A tryptophan, its broad aromatic ring carried on a loop beside a short strand, was the landmark of this site on a putative gamma-glutamylcyclotransferase from a Gammaproteobacteria bacterium. The binder was a 90-residue helical miniprotein. All structures and verdicts on binding came from prediction, with nothing measured.

Target sequence: MLKRPSGIPGGLFRSGVRALFVYGTLLDPRVQQRITGRDFWAVPARLPGFVRYRVVGAAYPGIRPGVGAVVEGALLLSVGEAAFRSLDVYEGPLYRRERHNVQLPSGRMCRAFVYVVRSSRRHRLSLRD

Starting binder: MTPPLPPSASGDDQEEQFRDFLLMLPDLGIRSRRALEAFFVKNRGASPEQAREAARALLRAARRLARRARRAGRGEEAARLERVVRDLER

Structure prediction before any mutation:
Amino acid sequence: MLKRPSGIPGGLFRSGVRALFVYGTLLDPRVQQRITGRDFWAVPARLPGFVRYRVVGAAYPGIRPGVGAVVEGALLLSVGEAAFRSLDVYEGPLYRRERHNVQLPSGRMCRAFVYVVRSSRRHRLSLRD
Amino acid sequence: MTPPLPPSASGDDQEEQFRDFLLMLPDLGIRSRRALEAFFVKNRGASPEQAREAARALLRAARRLARRARRAGRGEEAARLERVVRDLER
């Protein structure tokens, strides 16, 4: 059996996760359209284990880990690689794209990408929005 | 916060979006056409007429996508979409 090369970035996992949990400016379909050239179907969803914060000096929120907390938001569906490339540029150096389990209204967990404030930048968050 | 009814523009991205949404319906608790209509009214501010039109369009898409999946040998996807069709025909 041939071992798969480790560390190859890309398509295998990116093409397997096509959902994005959003909780801030990307909730607005007009923002989605401006950044990616289209809007997306969104369904209600929750992100356990995170806390929503205001980013100091900005009009948009961030999130960071927080035991026992939950962030309310939406799950954008059918987000492709091209859209993620544009979104990565839009989110800039403050955020990184991570995979997390997001809870659907049924209670079922769904794997999705989430933009989370980088750990090196958490000092820029206020305690509450 | 929920998106509007998908634009009329077609293409592989559009069909993929329909497929993904339709497959999510059980997790949204949507198991009938009336529940789907209520979802659009409640979550998108759609008029009752707009919600009925959206539900009809989604049922047509579900039928088309179920048939396509069956023809392509994607049995699990086909079965899931066929269940959605049955739900929305109620």

At the outset, binder P6, Q17, F18, F21 and F40 surrounded that tryptophan, the target's W41. The binder's first helix ran from an E16 salt bridge with target R18, across a nonpolar patch, to a D27 salt bridge with target R108. Every mutation below was made in the binder, on the best design so far.

Trial 1 combined F39→L and L58→F and came out far behind in the prediction. Binder F39, in the second helix, had rested on target P44, while L58, in the third, only grazed target W41. The variant could not be placed reliably, leaving it unclear whether removing one ring or adding the other mattered more.

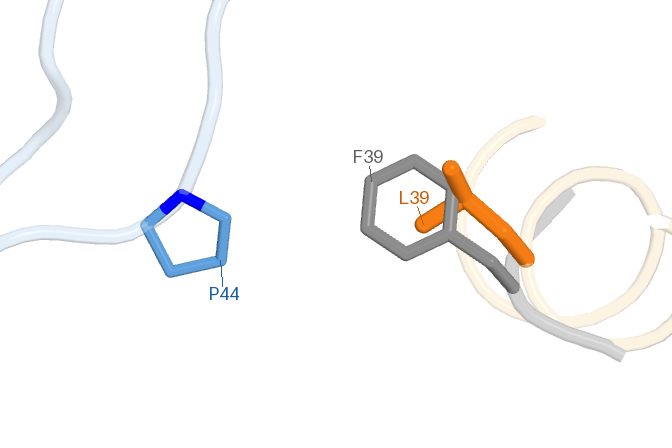
F39→L near target P44, overlaid on the earlier pose, with the old side chain gray, the new one orange and target residues blue. Only one of the repeated predictions is pictured each time, with dashes for its possible hydrogen bonds; some don't hold up in repeat predictions, and the text doesn't count them.

In trial 2, M1→V with D13→S was predicted to be deleterious. Neither residue at the binder's N-terminal position held a steady contact. D13, in the first helix, had brushed target R38, whereas serine made no lasting contact and the binder moved. Losing a negative charge near arginine may have contributed.

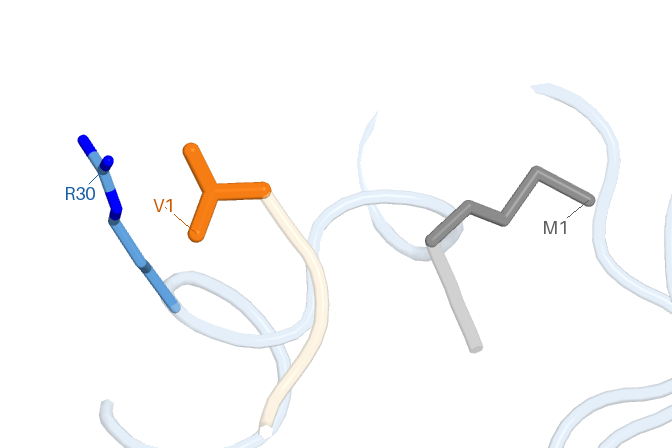
M1→V, with target R30.

Trial 3, A9→G plus Q17→M, came out ahead in the prediction and became the best design so far. Loop position 9 had no stable contact before or after. Binder Q17 had hydrogen-bonded to target R38 and the W41 backbone while lying against W41 and S78; in a shifted pose, methionine lay against all of these residues. Its flexible, nonpolar chain may suit the tryptophan and the arginine's hydrocarbon stem, though glycine could also have helped the loop resettle.

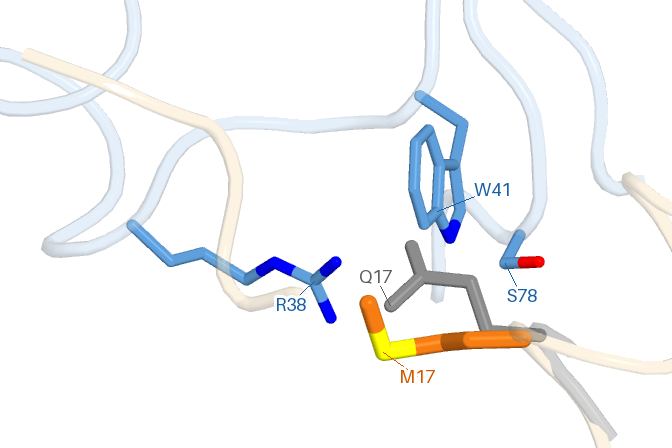
Q17→M, with target R38, W41 and S78.

A large predicted loss followed L5→H, F21→G and R74→V in trial 4. Binder L5 had leaned on target W41, but histidine merely skimmed target D39. F21, in the first helix, had covered target W41, V43 and L77, a surface glycine could hardly reach, and the pose changed. With loop position 74 making no steady contact, lost hydrophobic burial was the likeliest cause.

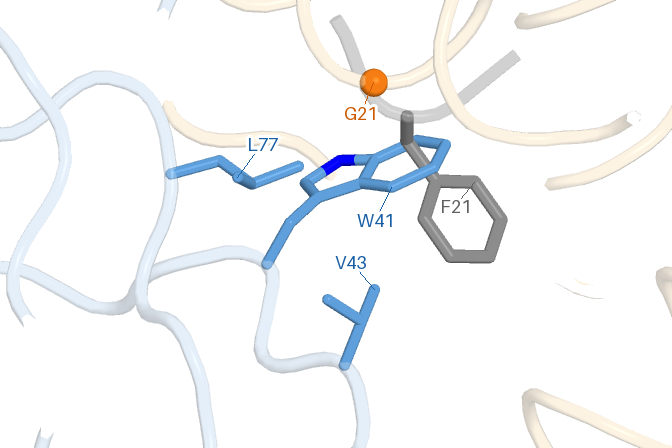
F21→G, with target W41, V43 and L77.

Trial 5 paired F21→Y with L28→K, and the prediction put it far behind, without a dependable binding pose. Both original side chains had touched target V43, and binder L28 also met target P105. Adding a hydroxyl and a positive charge to this greasy patch probably made it costlier to bury, though their effects could not be separated.

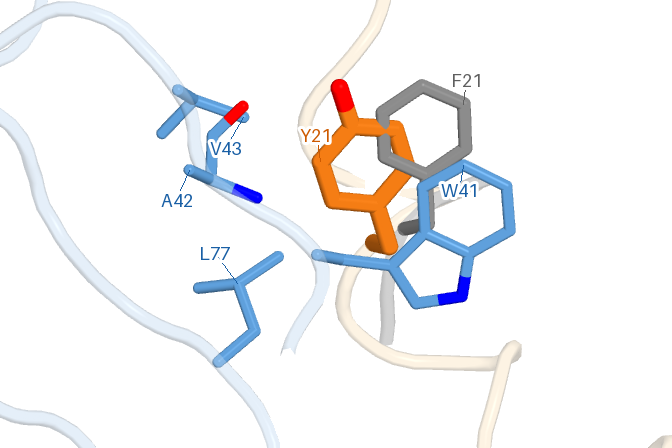
F21→Y overlaid on the earlier pose, with target W41, A42, V43 and L77.

P3→L and P6→F, in trial 6, were predicted to be beneficial, and both were carried forward. In the binder's N-terminal loop, leucine gave up P3's faint touch on target D39. P6 had lost its hold on target W41 by this stage, and phenylalanine restored it. Binder S8 also gained backbone and side-chain hydrogen bonds to target D39, so aromatic packing and a better-seated loop may both have helped.

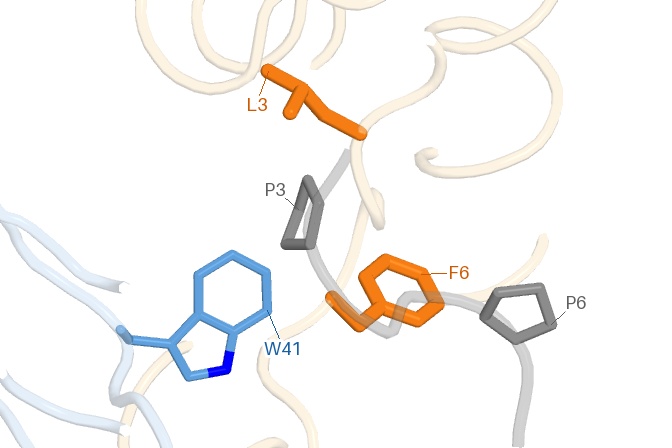
P3→L and P6→F, with target W41.

Trial 7 introduced P7→F and F18→I, a strongly deleterious pair in the prediction. Binder P7 had nestled against target D39, F40 and W41; phenylalanine kept none of these contacts. In the first helix, isoleucine scarcely reached target W41, which F18 had packed against. Binder S8 also let go of target D39, and M17 of target R38, suggesting that proline's rigid ring had helped position the loop.

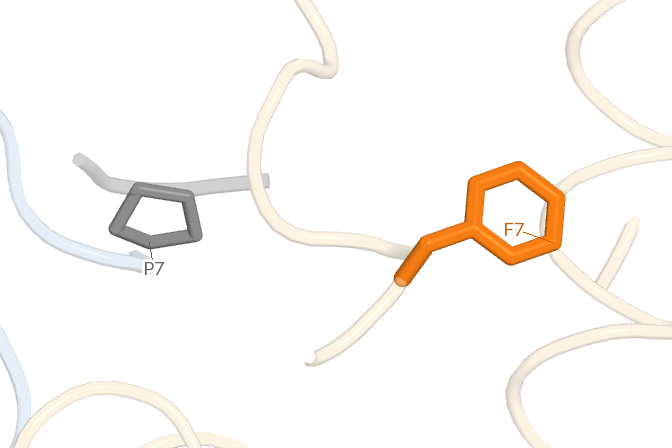
P7→F, with no target residue near enough to be drawn.

With P7→D and L28→E, trial 8 fell far behind in the prediction. No trustworthy pose emerged. Carboxylates, which favor water, had replaced the proline beside target W41 and the leucine against target V43 and P105, plausibly spoiling both ends of the interface.

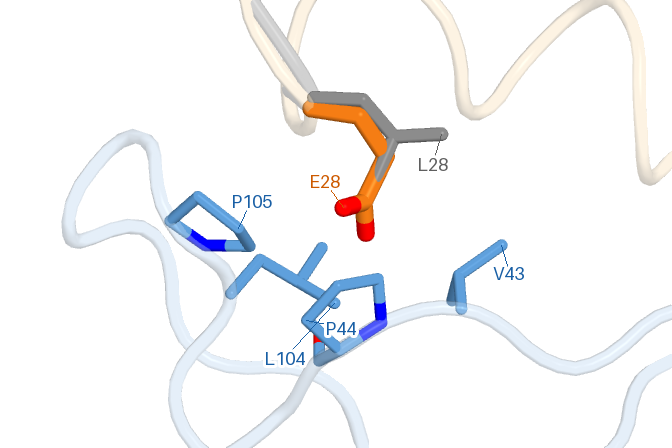
L28→E overlaid on the earlier pose, with target V43, P44, L104 and P105.

Trial 9, L28→N with F39→V, was also predicted to be very deleterious. Asparagine still touched target V43 but no longer P105, and valine lost binder F39's marginal contact with target A42. Binder F21 came off target V43, and S8 lost its side-chain bond to target D39. Even an uncharged polar group seemed a poor substitute for leucine, although shrinking position 39 could have unsettled the binder's own helices.

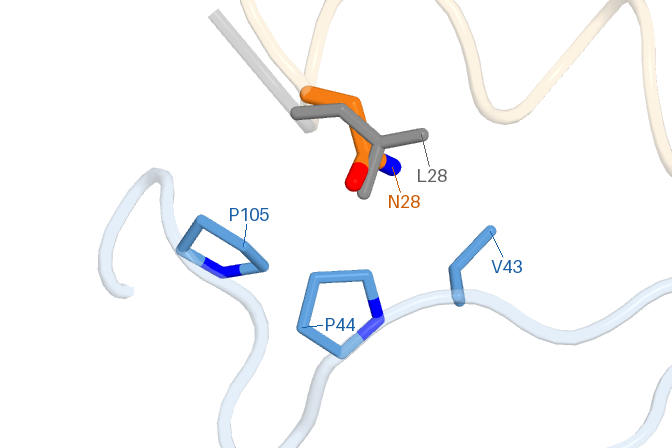
L28→N, with target V43, P44 and P105.

The prediction for trial 10, P7→F and F40→E, was again far behind the best design so far. Phenylalanine at position 7 only grazed target D39 and W41. Glutamate in the second helix still met W41, but without an aromatic face to offer. The binder shifted, bringing its R44 onto the tryptophan while F6 and S8 lost their contacts, so the loop appeared to have come loose.

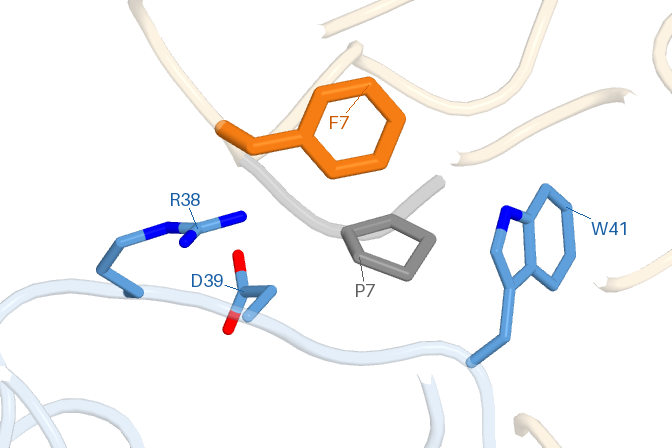
P7→F, with target R38, D39 and W41.

Trial 11 brought together P7→E, E16→H and F39→Q, with a heavy predicted penalty. The complex could not be modelled with confidence. Besides removing the loop proline and a second-helix aromatic, it took away the acid that paired with target R18, a role histidine cannot fill. No single mutation could be blamed.

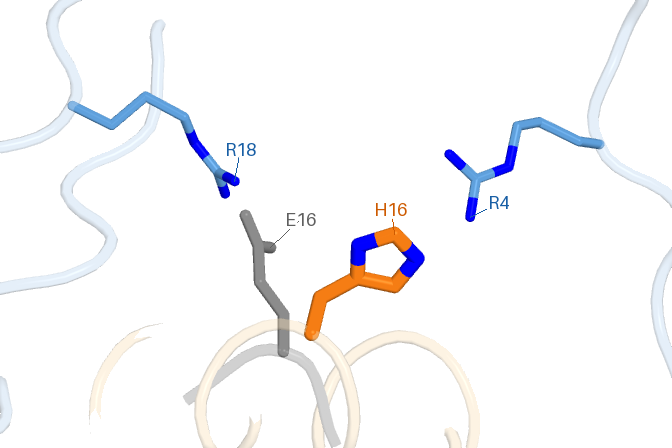
E16→H, with target R4 and R18.

In trial 12, P7→Y, S8→K and D20→E came out a long way behind in the prediction. Tyrosine left the proline's seat and hydrogen-bonded to target R38, while lysine lost serine's bonds to target Q33 and D39. Glutamate, in the first helix, kept D20's bond to target S78 and reached the S78 backbone and R18 too. These gains apparently could not offset the displaced loop and binder M17's lost contacts with target R38 and the W41 backbone.

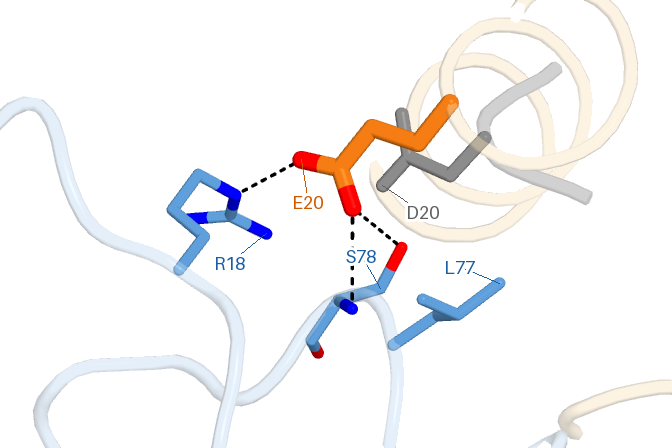
D20→E, with target R18, L77 and S78.

D12→P and F18→Y were predicted to be neutral in trial 13 and were not kept. Proline, early in the first helix, lightly touched target R38, where aspartate had held no steady contact. Tyrosine preserved the packing against target W41, consistent with an aromatic ring being what position 18 needed. Binder S8 lost its side-chain bond to target D39, while S8 and S10 gained backbone pairing with target D39 and G37.

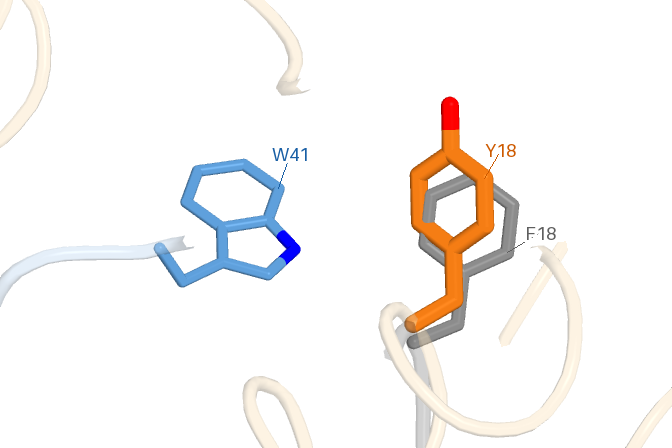
F18→Y, with target W41.

Trial 14 tested P7→Y, S8→R and D13→A, which proved sharply deleterious in the prediction. Tyrosine again turned to target R38, arginine made none of serine's hydrogen bonds, and alanine lost the salt bridge that D13 by then formed with target R38. Binder F6 and M17 lost contacts with target W41, although M24 gained one with target L75. As with lysine, a positive charge at position 8 found no steady partner in target D39.

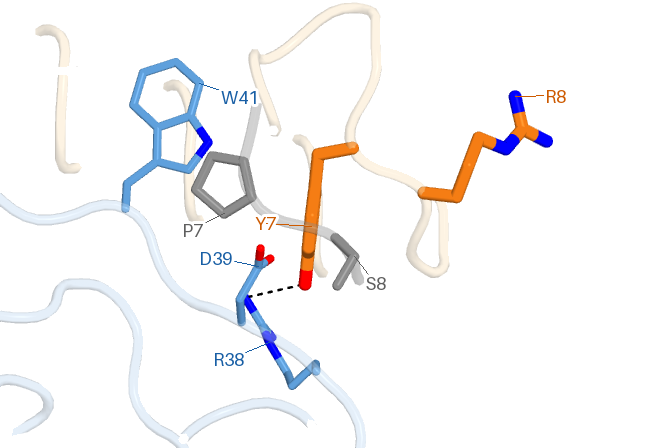
P7→Y and S8→R, with target R38, D39 and W41.

Trial 15, comprising D12→P, E37→A and N43→H, came out ahead in the prediction, and all were retained. None of the original residues had a steady target contact, and only the new histidine, in the second helix, even brushed the target, at P44. The contacts did not explain the gain.

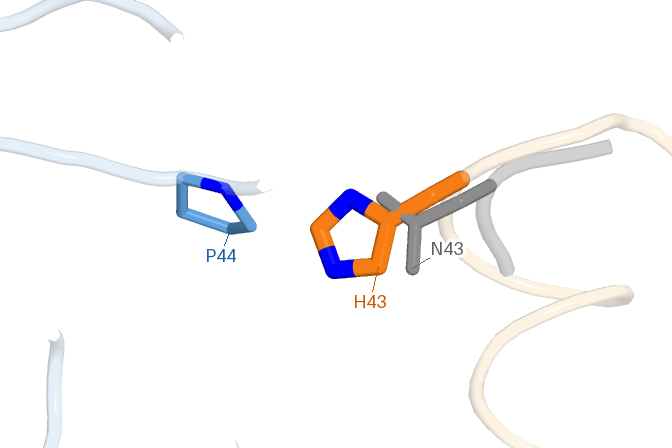
N43→H, with target P44.

For P7→V, D27→M and H43→V in trial 16, the predicted effect was severely deleterious. Neither valine held a contact. Methionine lay against target L104, R108 and C110 and kept a backbone bond to S106, but lost D27's side-chain hydrogen bond to S106 and salt bridge to R108. The binder shifted, gaining contacts at M17 and D20 while its L3 left target P29 and S8 lost its side-chain bond to target D39. Losing the proline, the aspartate or both probably outweighed the new packing.

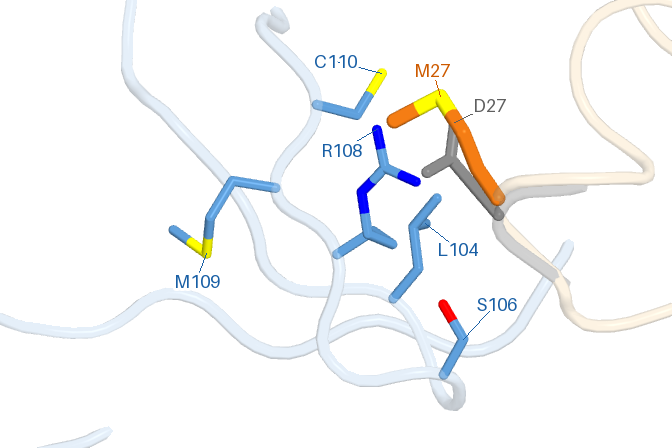
D27→M, with target L104, S106, R108, M109 and C110.

The best design overall was that of trial 15, carrying P3→L, P6→F, A9→G, D12→P, Q17→M, E37→A and N43→H. It was predicted to bind far better than the start, with a confidently modelled interface.

Final binder: MTLPLFPSGSGPDQEEMFRDFLLMLPDLGIRSRRALAAFFVKHRGASPEQAREAARALLRAARRLARRARRAGRGEEAARLERVVRDLER

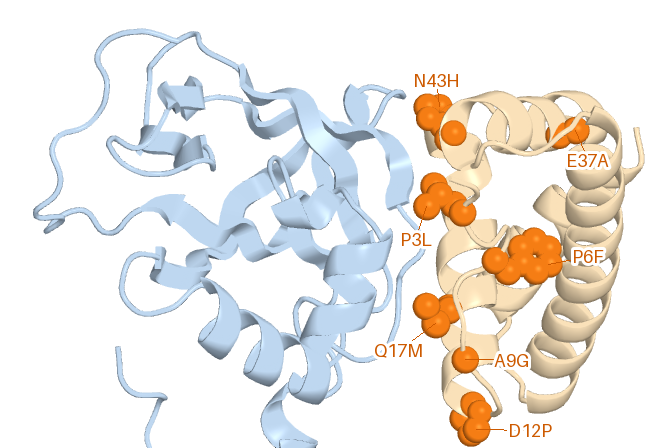
The final complex, with the target pale blue, the binder pale orange and side chains changed from the start as orange spheres.

The predictions favored enclosing target W41 with nonpolar binder side chains: F6, P7, F18, F21, F40 and L58, with M17 alongside and tyrosine apparently tolerated at 18. The adjoining target patch of V43, L77, L104 and P105 suited binder F21, M24 and L28. Around the rim, the favored design used small or acidic polar groups: binder S8 for target D39, E16 for R18, D20 for S78, and D27 for S106 and R108.

The changes to avoid were replacing binder P7, shrinking F21 or F39, putting polar groups at 21, 28 or 40, and swapping S8 for a long basic residue. Each always came with other mutations, so these warnings remained inferences. Across the trials, new contacts elsewhere did not make up, in the predictions, for unseating the binder's loop from target D39 and W41.